# Shaping a nanobody against an HTH cro/C1-type domain

An arginine, long, positively charged and rich in hydrogen-bond donors, marks a site on an HTH cro/C1-type domain-containing protein from Actinomycetes. That protein was the target, and the binder was a 112-residue nanobody. All structures here were modelled, so every effect on binding is a prediction and none a measurement.

Target sequence: MPRRERPLDPGDSDLLRFATDLRRLREKAGGPSYRAMATRAHYSAASLSEAAGGRRLPTRSLTLAYVRVCGGNLAEWEQRWRRLVSGACPVRRPCC

Starting nanobody: EVQLVESGGGLVQAGGSLRLSCVASGITLSNFGTAWYRQPPGNERDWVATISRSRTLYADSVKGRFTVSRDNAKNTLYLQMNSLEPEDTATYYCWDVGNQIWGQGTLVTVSS

In silico complex, binder last:
Amino acid sequence: MPRRERPLDPGDSDLLRFATDLRRLREKAGGPSYRAMATRAHYSAASLSEAAGGRRLPTRSLTLAYVRVCGGNLAEWEQRWRRLVSGACPVRRPCC
Amino acid sequence: EVQLVESGGGLVQAGGSLRLSCVASGITLSNFGTAWYRQPPGNERDWVATISRSRTLYADSVKGRFTVSRDNAKNTLYLQMNSLEPEDTATYYCWDVGNQIWGQGTLVTVSS
Repeated sequence: MPRRERPLDPGDSDLLRFATDLRRLREKAGGPSYRAMATRAHYSAASLSEAAGGRRLPTRSLTLAYVRVCGGNLAEWEQRWRRLVSGACPVRRPCC
Repeated sequence: EVQLVESGGGLVQAGGSLRLSCVASGITLSNFGTAWYRQPPGNERDWVATISRSRTLYADSVKGRFTVSRDNAKNTLYLQMNSLEPEDTATYYCWDVGNQIWGQGTLVTVSS
């Protein structure tokens, strides 16, 4: 059954990679605490922590705020984010 | 005016050394983190090194060859680059985490 082998679940794998790379970006920024990031990002520390948690795709705005505060490439990360929102089949249905 | 200004770039032979400087004016470099990035010709900007209050971090490609340091009295970030390779050719930028500003870049060209 498809659910056991979810090769159609690259979205979860991609989401975990997205979150891992956000955490890596924070490390490259010197490992600021989420509290220290919150003031400059204009998001709560809890929201920033959740964005890099790997359980849910954060919003575009939260993603870009996280990336900006950590010195990441905004265009690159927006493109990655849009790809995840669209999934593997962005046109008509999630997997088409 | 608030700005970061990089200097020290230039043309150097492979195996050579350069020291880049990044002077902050209008702001004080923060203790949260200050970093060097580089953008090779035709490529995206890559992280190089970060110095924060109590640690330094380096990209794997530059470990052992590059050293980042800060002089808080001079409000200046440095990057000592040794054993340069042609692949190190790039525009080097400094970035200050706390103040959220980038410098304008200094070009390093490493010839073989």

Numbering runs sequentially along each chain, without an antibody scheme. The target's Arg40 lay in a helix with Ala36 and Met37. Just before it, another helix ended in Glu27, Lys28 and Ala29, followed by a loop of Gly30, Gly31 and Pro32. Arg68 through Gly71 completed the site.

Each variant was made from the working design, the best so far, and compared with it.

## 1. Position 95

The first variant had phenylalanine in place of Trp95, a CDR3 residue resting against the target's Ala29, Cys70 and Gly71. Predicted binding stayed put, and tryptophan was retained. The smaller ring lost Ala29 but kept the other two, while the binder's Tyr37 gained packing and a backbone hydrogen bond at Gly71. The binder's Gln100 also met the target's Arg40. These gains may have offset the loss.

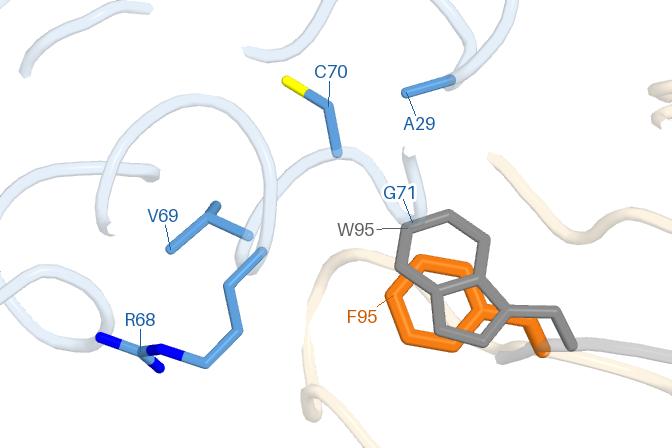
Phenylalanine (orange) in place of Trp95 (gray), with the target's Ala29, Cys70 and Gly71 among the residues in blue. Here and below, any dashes link polar atoms that lie close in one sampled model; the text goes by what most predictions agree on, which may be fewer bonds.

## 2. Position 98

Leucine was put in place of Gly98, whose CDR3 backbone hydrogen-bonded to the target's Arg40. The predicted effect on binding was neutral, so glycine stayed. The bond survived, plausibly because it needed no side chain. Gln100 again reached Arg40, while the binder's Val97 left the target's Ala29.

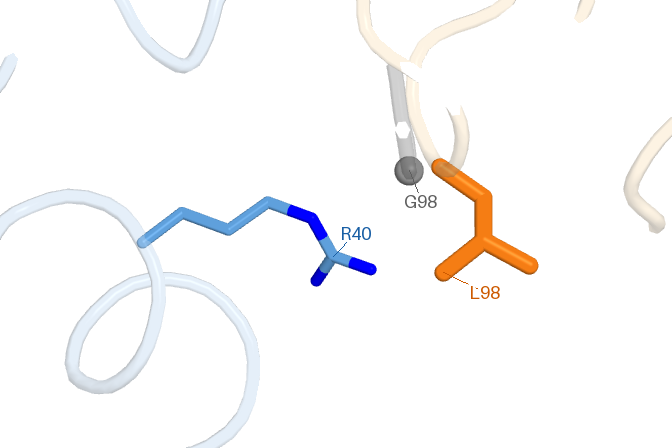
Leucine in place of Gly98, with the target's Arg40.

## 3. Position 57

This variant carried tyrosine in place of Leu57, which lay in CDR2 against the target's Glu27. Incorporating it reduced predicted affinity, and it was dropped. No dependable bound arrangement emerged, so the cause was uncertain, although the larger ring may have fitted poorly in these surroundings.

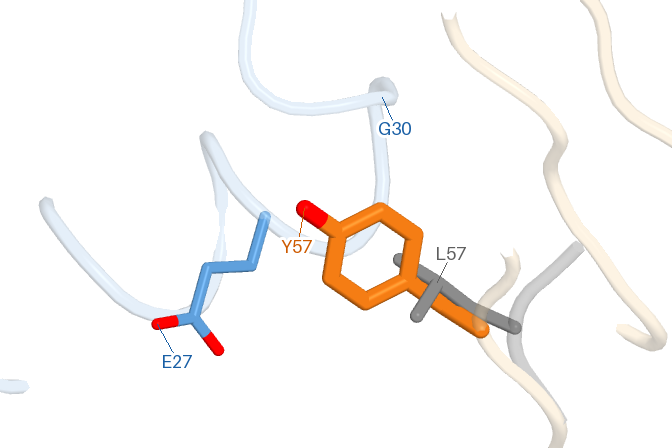
Tyrosine in place of Leu57, with the target's Glu27 and Gly30.

## 4. Positions 33, 50, 97 and 98

Four replacements came together: phenylalanine in place of Gly33, tyrosine in place of Thr50, and aspartate in place of both Val97 and Gly98. On the target, Gly33 had grazed Ala29, Thr50 had touched Lys28 and bonded to its backbone, Val97 had rested on Ala29, and Gly98 had bonded to Arg40.

With these replacements, the complex was predicted to be less stable, and none was kept. The binder could not be placed reliably. Added bulk or buried charge might have been responsible, but no single replacement could be blamed.

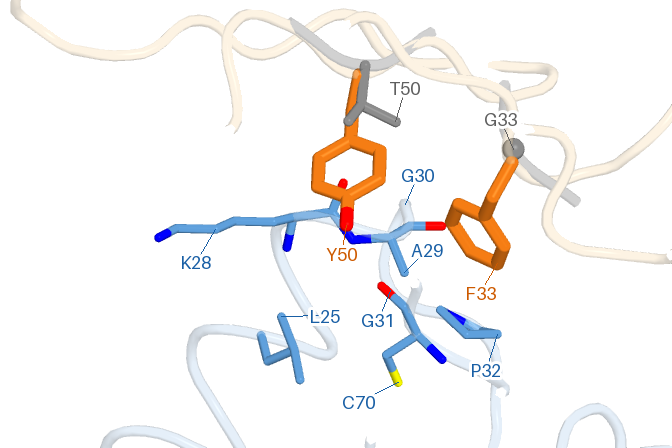
Tyrosine in place of Thr50 and phenylalanine in place of Gly33, overlaid on the earlier pose near the target's Lys28 through Pro32.

## 5. Position 98

Serine was tried in place of Gly98, the backbone partner of the target's Arg40. Neither this variant nor the working design was the better predicted binder, and glycine remained. Serine lost the hydrogen bond and only brushed Arg40, but Gln100 leaned against that arginine, perhaps compensating.

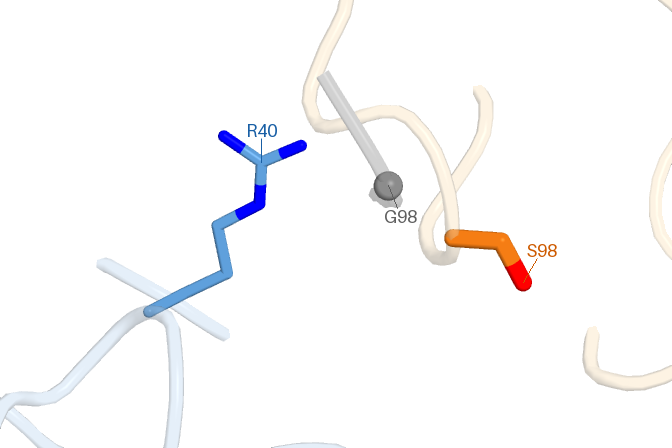
Serine in place of Gly98, with the target's Arg40.

## 6. Position 52

Glutamine went in place of Ser52, a CDR2 residue in faint contact with the target's Gly30. Predicted binding went down, so serine was kept. The model settled on no clear pose. Glycine lets a partner approach the backbone closely, and a longer side chain may have prevented that approach.

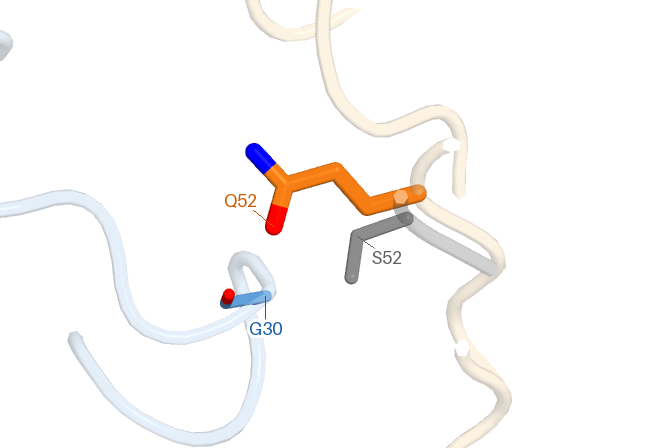
Glutamine in place of Ser52, with the target's Gly30.

## 7. Position 57

The next variant had arginine in place of Leu57, beside the target's Glu27. The computed effect on binding was negative, and leucine stayed. Arginine can pair with glutamate, but no trustworthy complex appeared to show such a pair. Opposite charge alone was evidently insufficient.

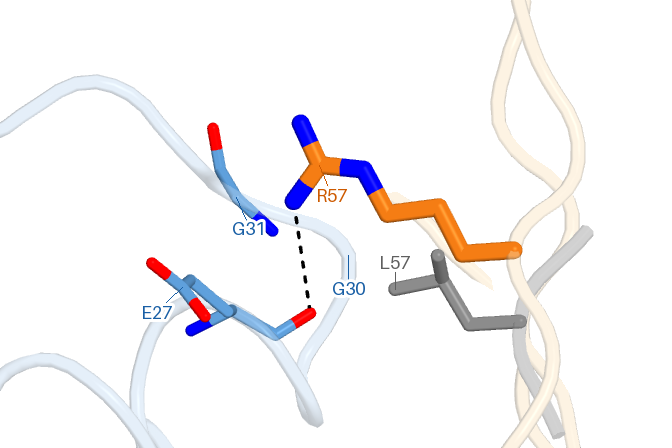
Arginine in place of Leu57, with the target's Glu27, Gly30 and Gly31.

## 8. Position 28

Leucine was introduced in place of the binder's Thr28, a CDR1 residue with no lasting target contact. This did not alter predicted affinity and was not adopted. Leucine also stayed clear of the target. Gln100 met the target's Arg40 even here, suggesting that this recurring contact owed little to any particular replacement.

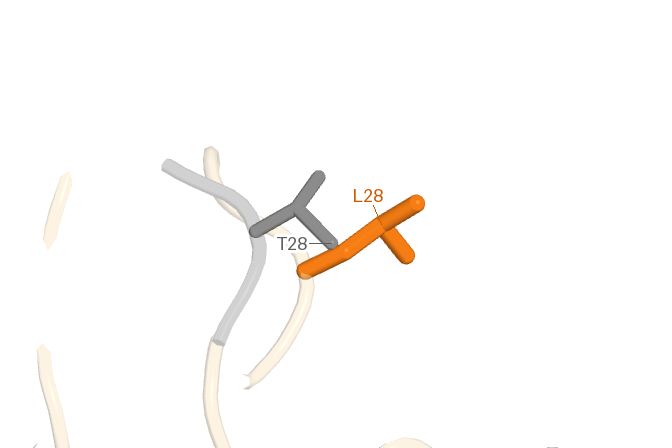
Leucine in place of the binder's Thr28, with no target residue near enough to draw.

## 9. Position 33

This variant put tryptophan in place of Gly33, which skimmed the target's Ala29 from CDR1. The modelled complex became less stable, and glycine was retained. No convincing pose was found, probably because the largest side chain had been introduced where the backbones ran close together.

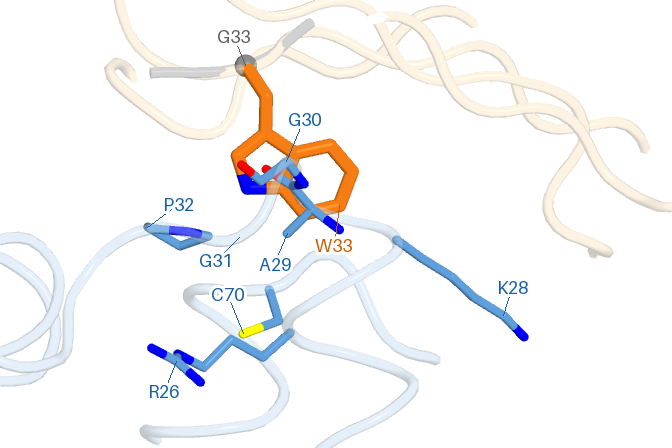
Tryptophan in place of Gly33, overlaid on the earlier pose near the target's Lys28 through Pro32 and Cys70.

## 10. Position 97

Threonine was placed in CDR3 in place of Val97, which rested on the target's Ala29. Of the two designs, the variant was the better predicted binder, and it became the working design.

Threonine has nearly valine's shape, with a hydroxyl replacing one methyl group. It preserved the packing and added a hydrogen bond to Ala29's backbone, a likely benefit at a helix end, where carbonyls often lack partners. Elsewhere, the binder's Glu44 bonded to the target's Asn73, and Gln100 lay against Arg40.

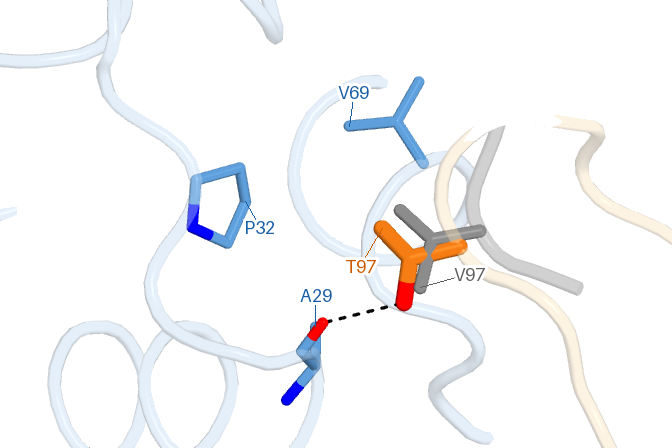
Threonine in place of Val97, with the target's Ala29, Pro32 and Val69.

## 11. Position 57

With Thr97 present, tyrosine was again tried in place of Leu57, still against the target's Glu27. Predicted binding went down sharply, and leucine remained. The binder had no reliable placement, suggesting that the CDR3 replacement had not helped accommodate the ring.

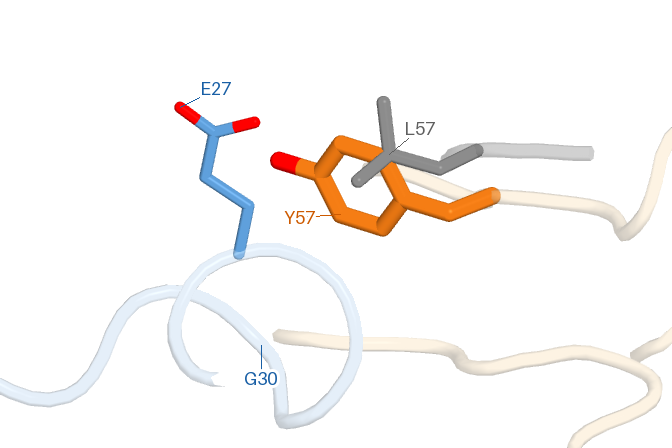
Tyrosine in place of Leu57, with the target's Glu27 and Gly30.

## 12. Position 52

Arginine was put in place of Ser52, which now sat against the target's Gly30. The predicted effect was strongly negative, and the replacement was discarded. As with glutamine, no firm pose resulted, consistent with a shortage of room beside the loop.

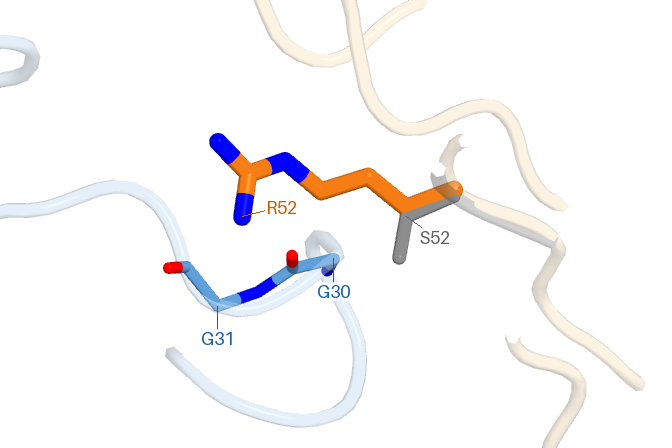
Arginine in place of Ser52, overlaid on the earlier pose beside the target's Gly30 and Gly31.

## 13. Position 50

This variant had valine in place of Thr50, the CDR2 residue that touched the target's Lys28 and hydrogen-bonded to its backbone. Incorporating valine boosted predicted affinity, giving a new working design.

Valine gave up the bond but packed against both Lys28 and Gly30. The binder's framework Trp47 took over bonding to Lys28's backbone, Ser52 bonded to Gly30's backbone, and Arg55 formed a salt bridge with the target's Glu27. Thr97 lost its packing on Ala29. Removing a hydroxyl apparently paid off because the neighbours could satisfy the target's polar groups.

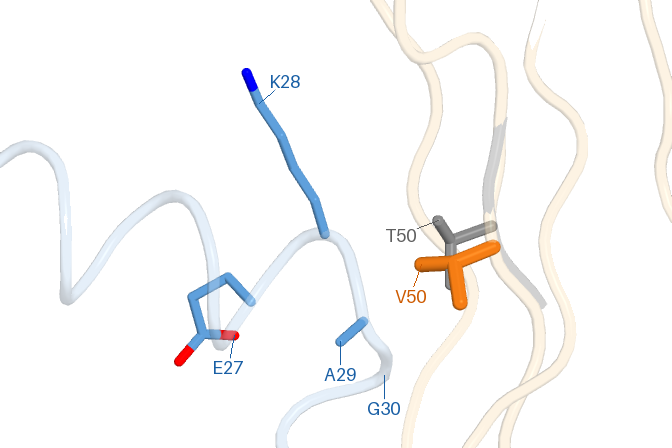
Valine in place of Thr50, with the target's Glu27 through Gly30.

## 14. Position 98

Tyrosine went in place of Gly98, whose backbone still bonded to the target's Arg40. The complex was predicted to be much less stable, so glycine stayed. Tyrosine kept the bond and lay against Arg40, and Thr97 regained its packing on Ala29. However, Gln100 lost its packing on the target's Arg40 and Val69. The ring may have displaced a more useful neighbour.

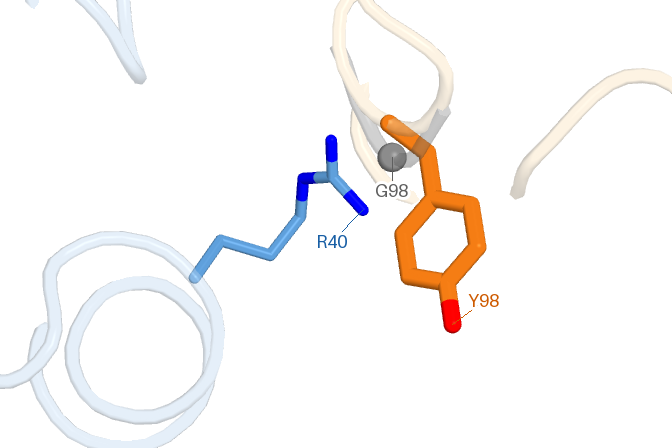
Tyrosine in place of Gly98, with the target's Arg40.

## 15. Positions 32, 33, 55 and 99

This variant combined valine in place of both Phe32 and Gly33, lysine in place of Arg55, and proline in place of Asn99. On the target, Phe32 had covered Ala36, Gly33 had skimmed Ala29 and Gly30, and Asn99 had brushed Arg40. Arg55 had paired with Glu27 and lain along Gly30 and Gly31.

The working design was by far the better predicted binder and was retained. The variant yielded no credible pose. All three CDRs had changed, so the cause could not be isolated.

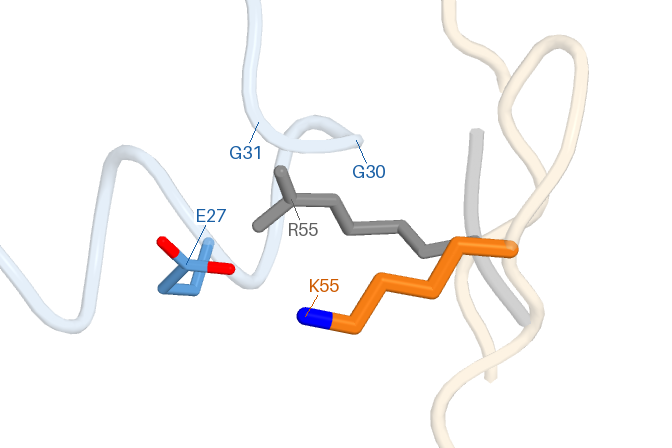
Lysine in place of Arg55, overlaid on the earlier pose with the target's Glu27, Gly30 and Gly31.

## 16. Position 57

With Val50 and Thr97 both present, tyrosine was put in place of Leu57, the neighbour of the target's Glu27. Predicted binding fell steeply, and the replacement was set aside. The pose was again unresolved, so the ring still seemed unsuited to this arrangement.

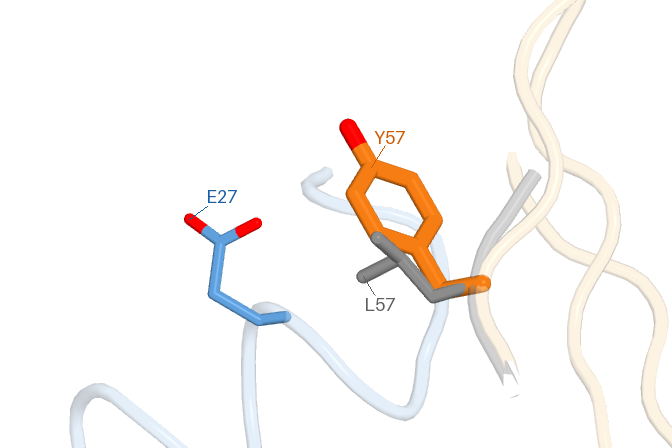
Tyrosine in place of Leu57, overlaid on the earlier pose beside the target's Glu27.

## 17. Positions 29, 54, 57 and 98

Here the binder received aspartate in place of Leu29, glutamate in place of Ser54, tyrosine in place of Leu57 and alanine in place of Gly98. Leu29, in CDR1, had made no stable contact. On the target, Ser54 had grazed Gly30, Leu57 had rested on Glu27, and Gly98 had bonded to Arg40. The predicted effect on binding was positive, and all four entered the working design.

The binder shifted on the target. Asp29 formed a salt bridge with Arg40, Ala98 kept the backbone bond to it, and Tyr57 lay against Glu27 and Gly30. Glu54 made no persistent contact. The binder's Phe32 spread onto the target's Pro32, Met37 and Arg40. In exchange, Arg55 lost its salt bridge, Trp95 left Gly71, and Thr97 lost its bond to Ala29.

The shift may have made room for a tyrosine that had been unfavorable alone, but the gain belonged to the combination.

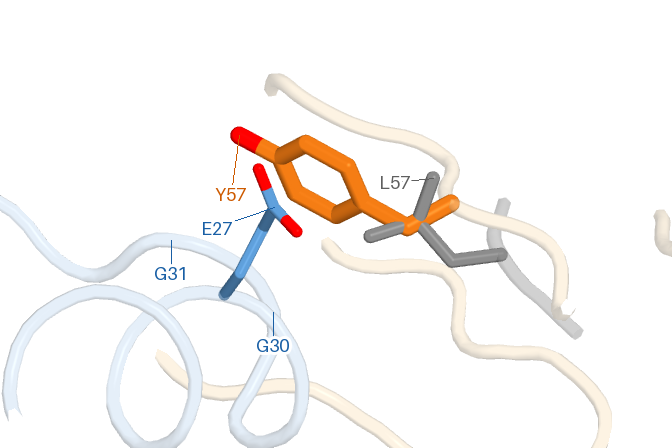
Tyrosine in place of Leu57, with the target's Glu27, Gly30 and Gly31.

## 18. Position 29

Asparagine was tried in place of the binder's Asp29, the salt-bridge partner of the target's Arg40. Incorporating it greatly reduced predicted affinity, so aspartate stayed. Asparagine, similar in size but uncharged, scarcely reached Arg40. This single replacement pointed to the negative charge as a major support of the shifted interface.

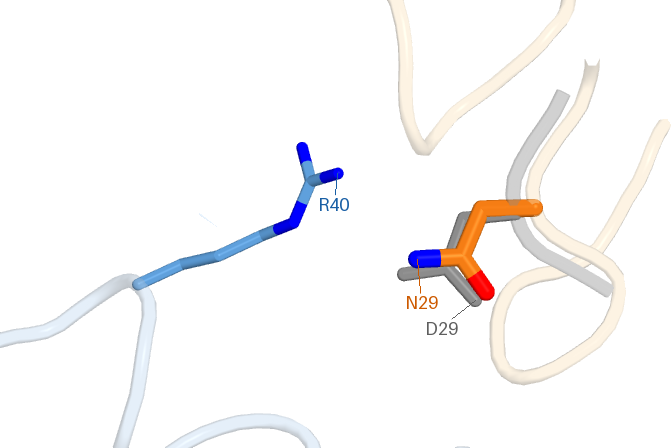
Asparagine in place of the binder's Asp29, with the target's Arg40.

## 19. Position 52

Leucine was put in place of Ser52, which touched the target's Gly30 and hydrogen-bonded to its backbone. The modelled complex was far less stable, and serine was kept. No dependable pose remained. Polar, charged and hydrophobic replacements had all fared poorly here, suggesting that their shared extra bulk was the problem.

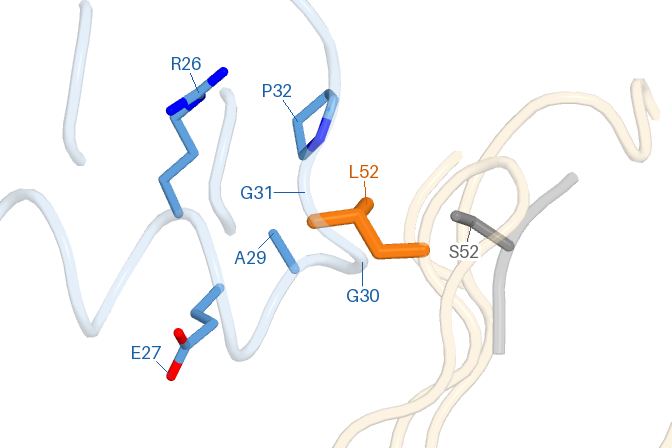
Leucine in place of Ser52, overlaid on the earlier pose near the target's Ala29 through Pro32.

## What the target wants from a binder

The best design was variant 17, carrying Asp29, Val50, Glu54, Tyr57, Thr97 and Ala98. It was predicted to bind far better than the starting nanobody, although its interface was modelled with only moderate confidence.

Final nanobody: EVQLVESGGGLVQAGGSLRLSCVASGITDSNFGTAWYRQPPGNERDWVAVISRERTYYADSVKGRFTVSRDNAKNTLYLQMNSLEPEDTATYYCWDTANQIWGQGTLVTVSS

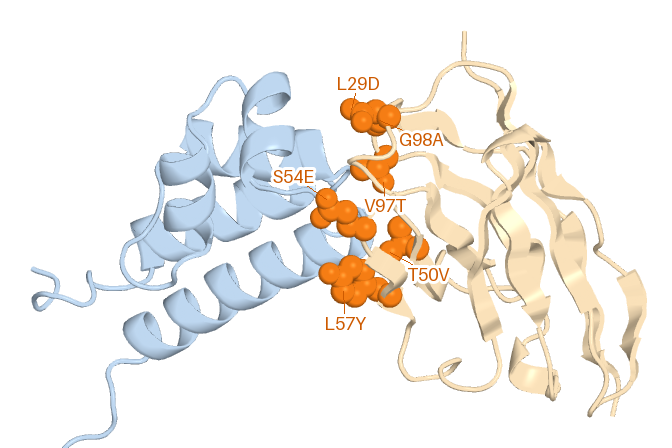
The final complex, with the target in pale blue, the binder in pale orange and side chains differing from the start as orange spheres.

At the target's Arg40, the predictions favor a negative charge from binder position 29, accompanied by a backbone hydrogen bond from a small residue at 98. The binder's Phe32 supplied a broad aromatic surface across the target's Pro32, Ala36, Met37 and Arg40.

Around the target's Lys28, Ala29 and Gly30, they favor close approach and hydrogen bonds to the backbone. In the final model these bonds came from Trp47, Gly33 and Ser52, respectively, with compact, nonpolar Val50 and the side chain of Arg55 against Gly30. In CDR3, threonine was preferred to valine at 97 and ended up against the target's Ala29 and Cys70, while Gln100 bonded to the backbone of Arg68.

The predictions argue against bulk at binder positions 33 and 52, tyrosine at 98, and loss of the charge at 29. Beside the target's Glu27, they disfavor arginine at 57 and favor tyrosine there only together with the replacements that accompanied the shifted pose.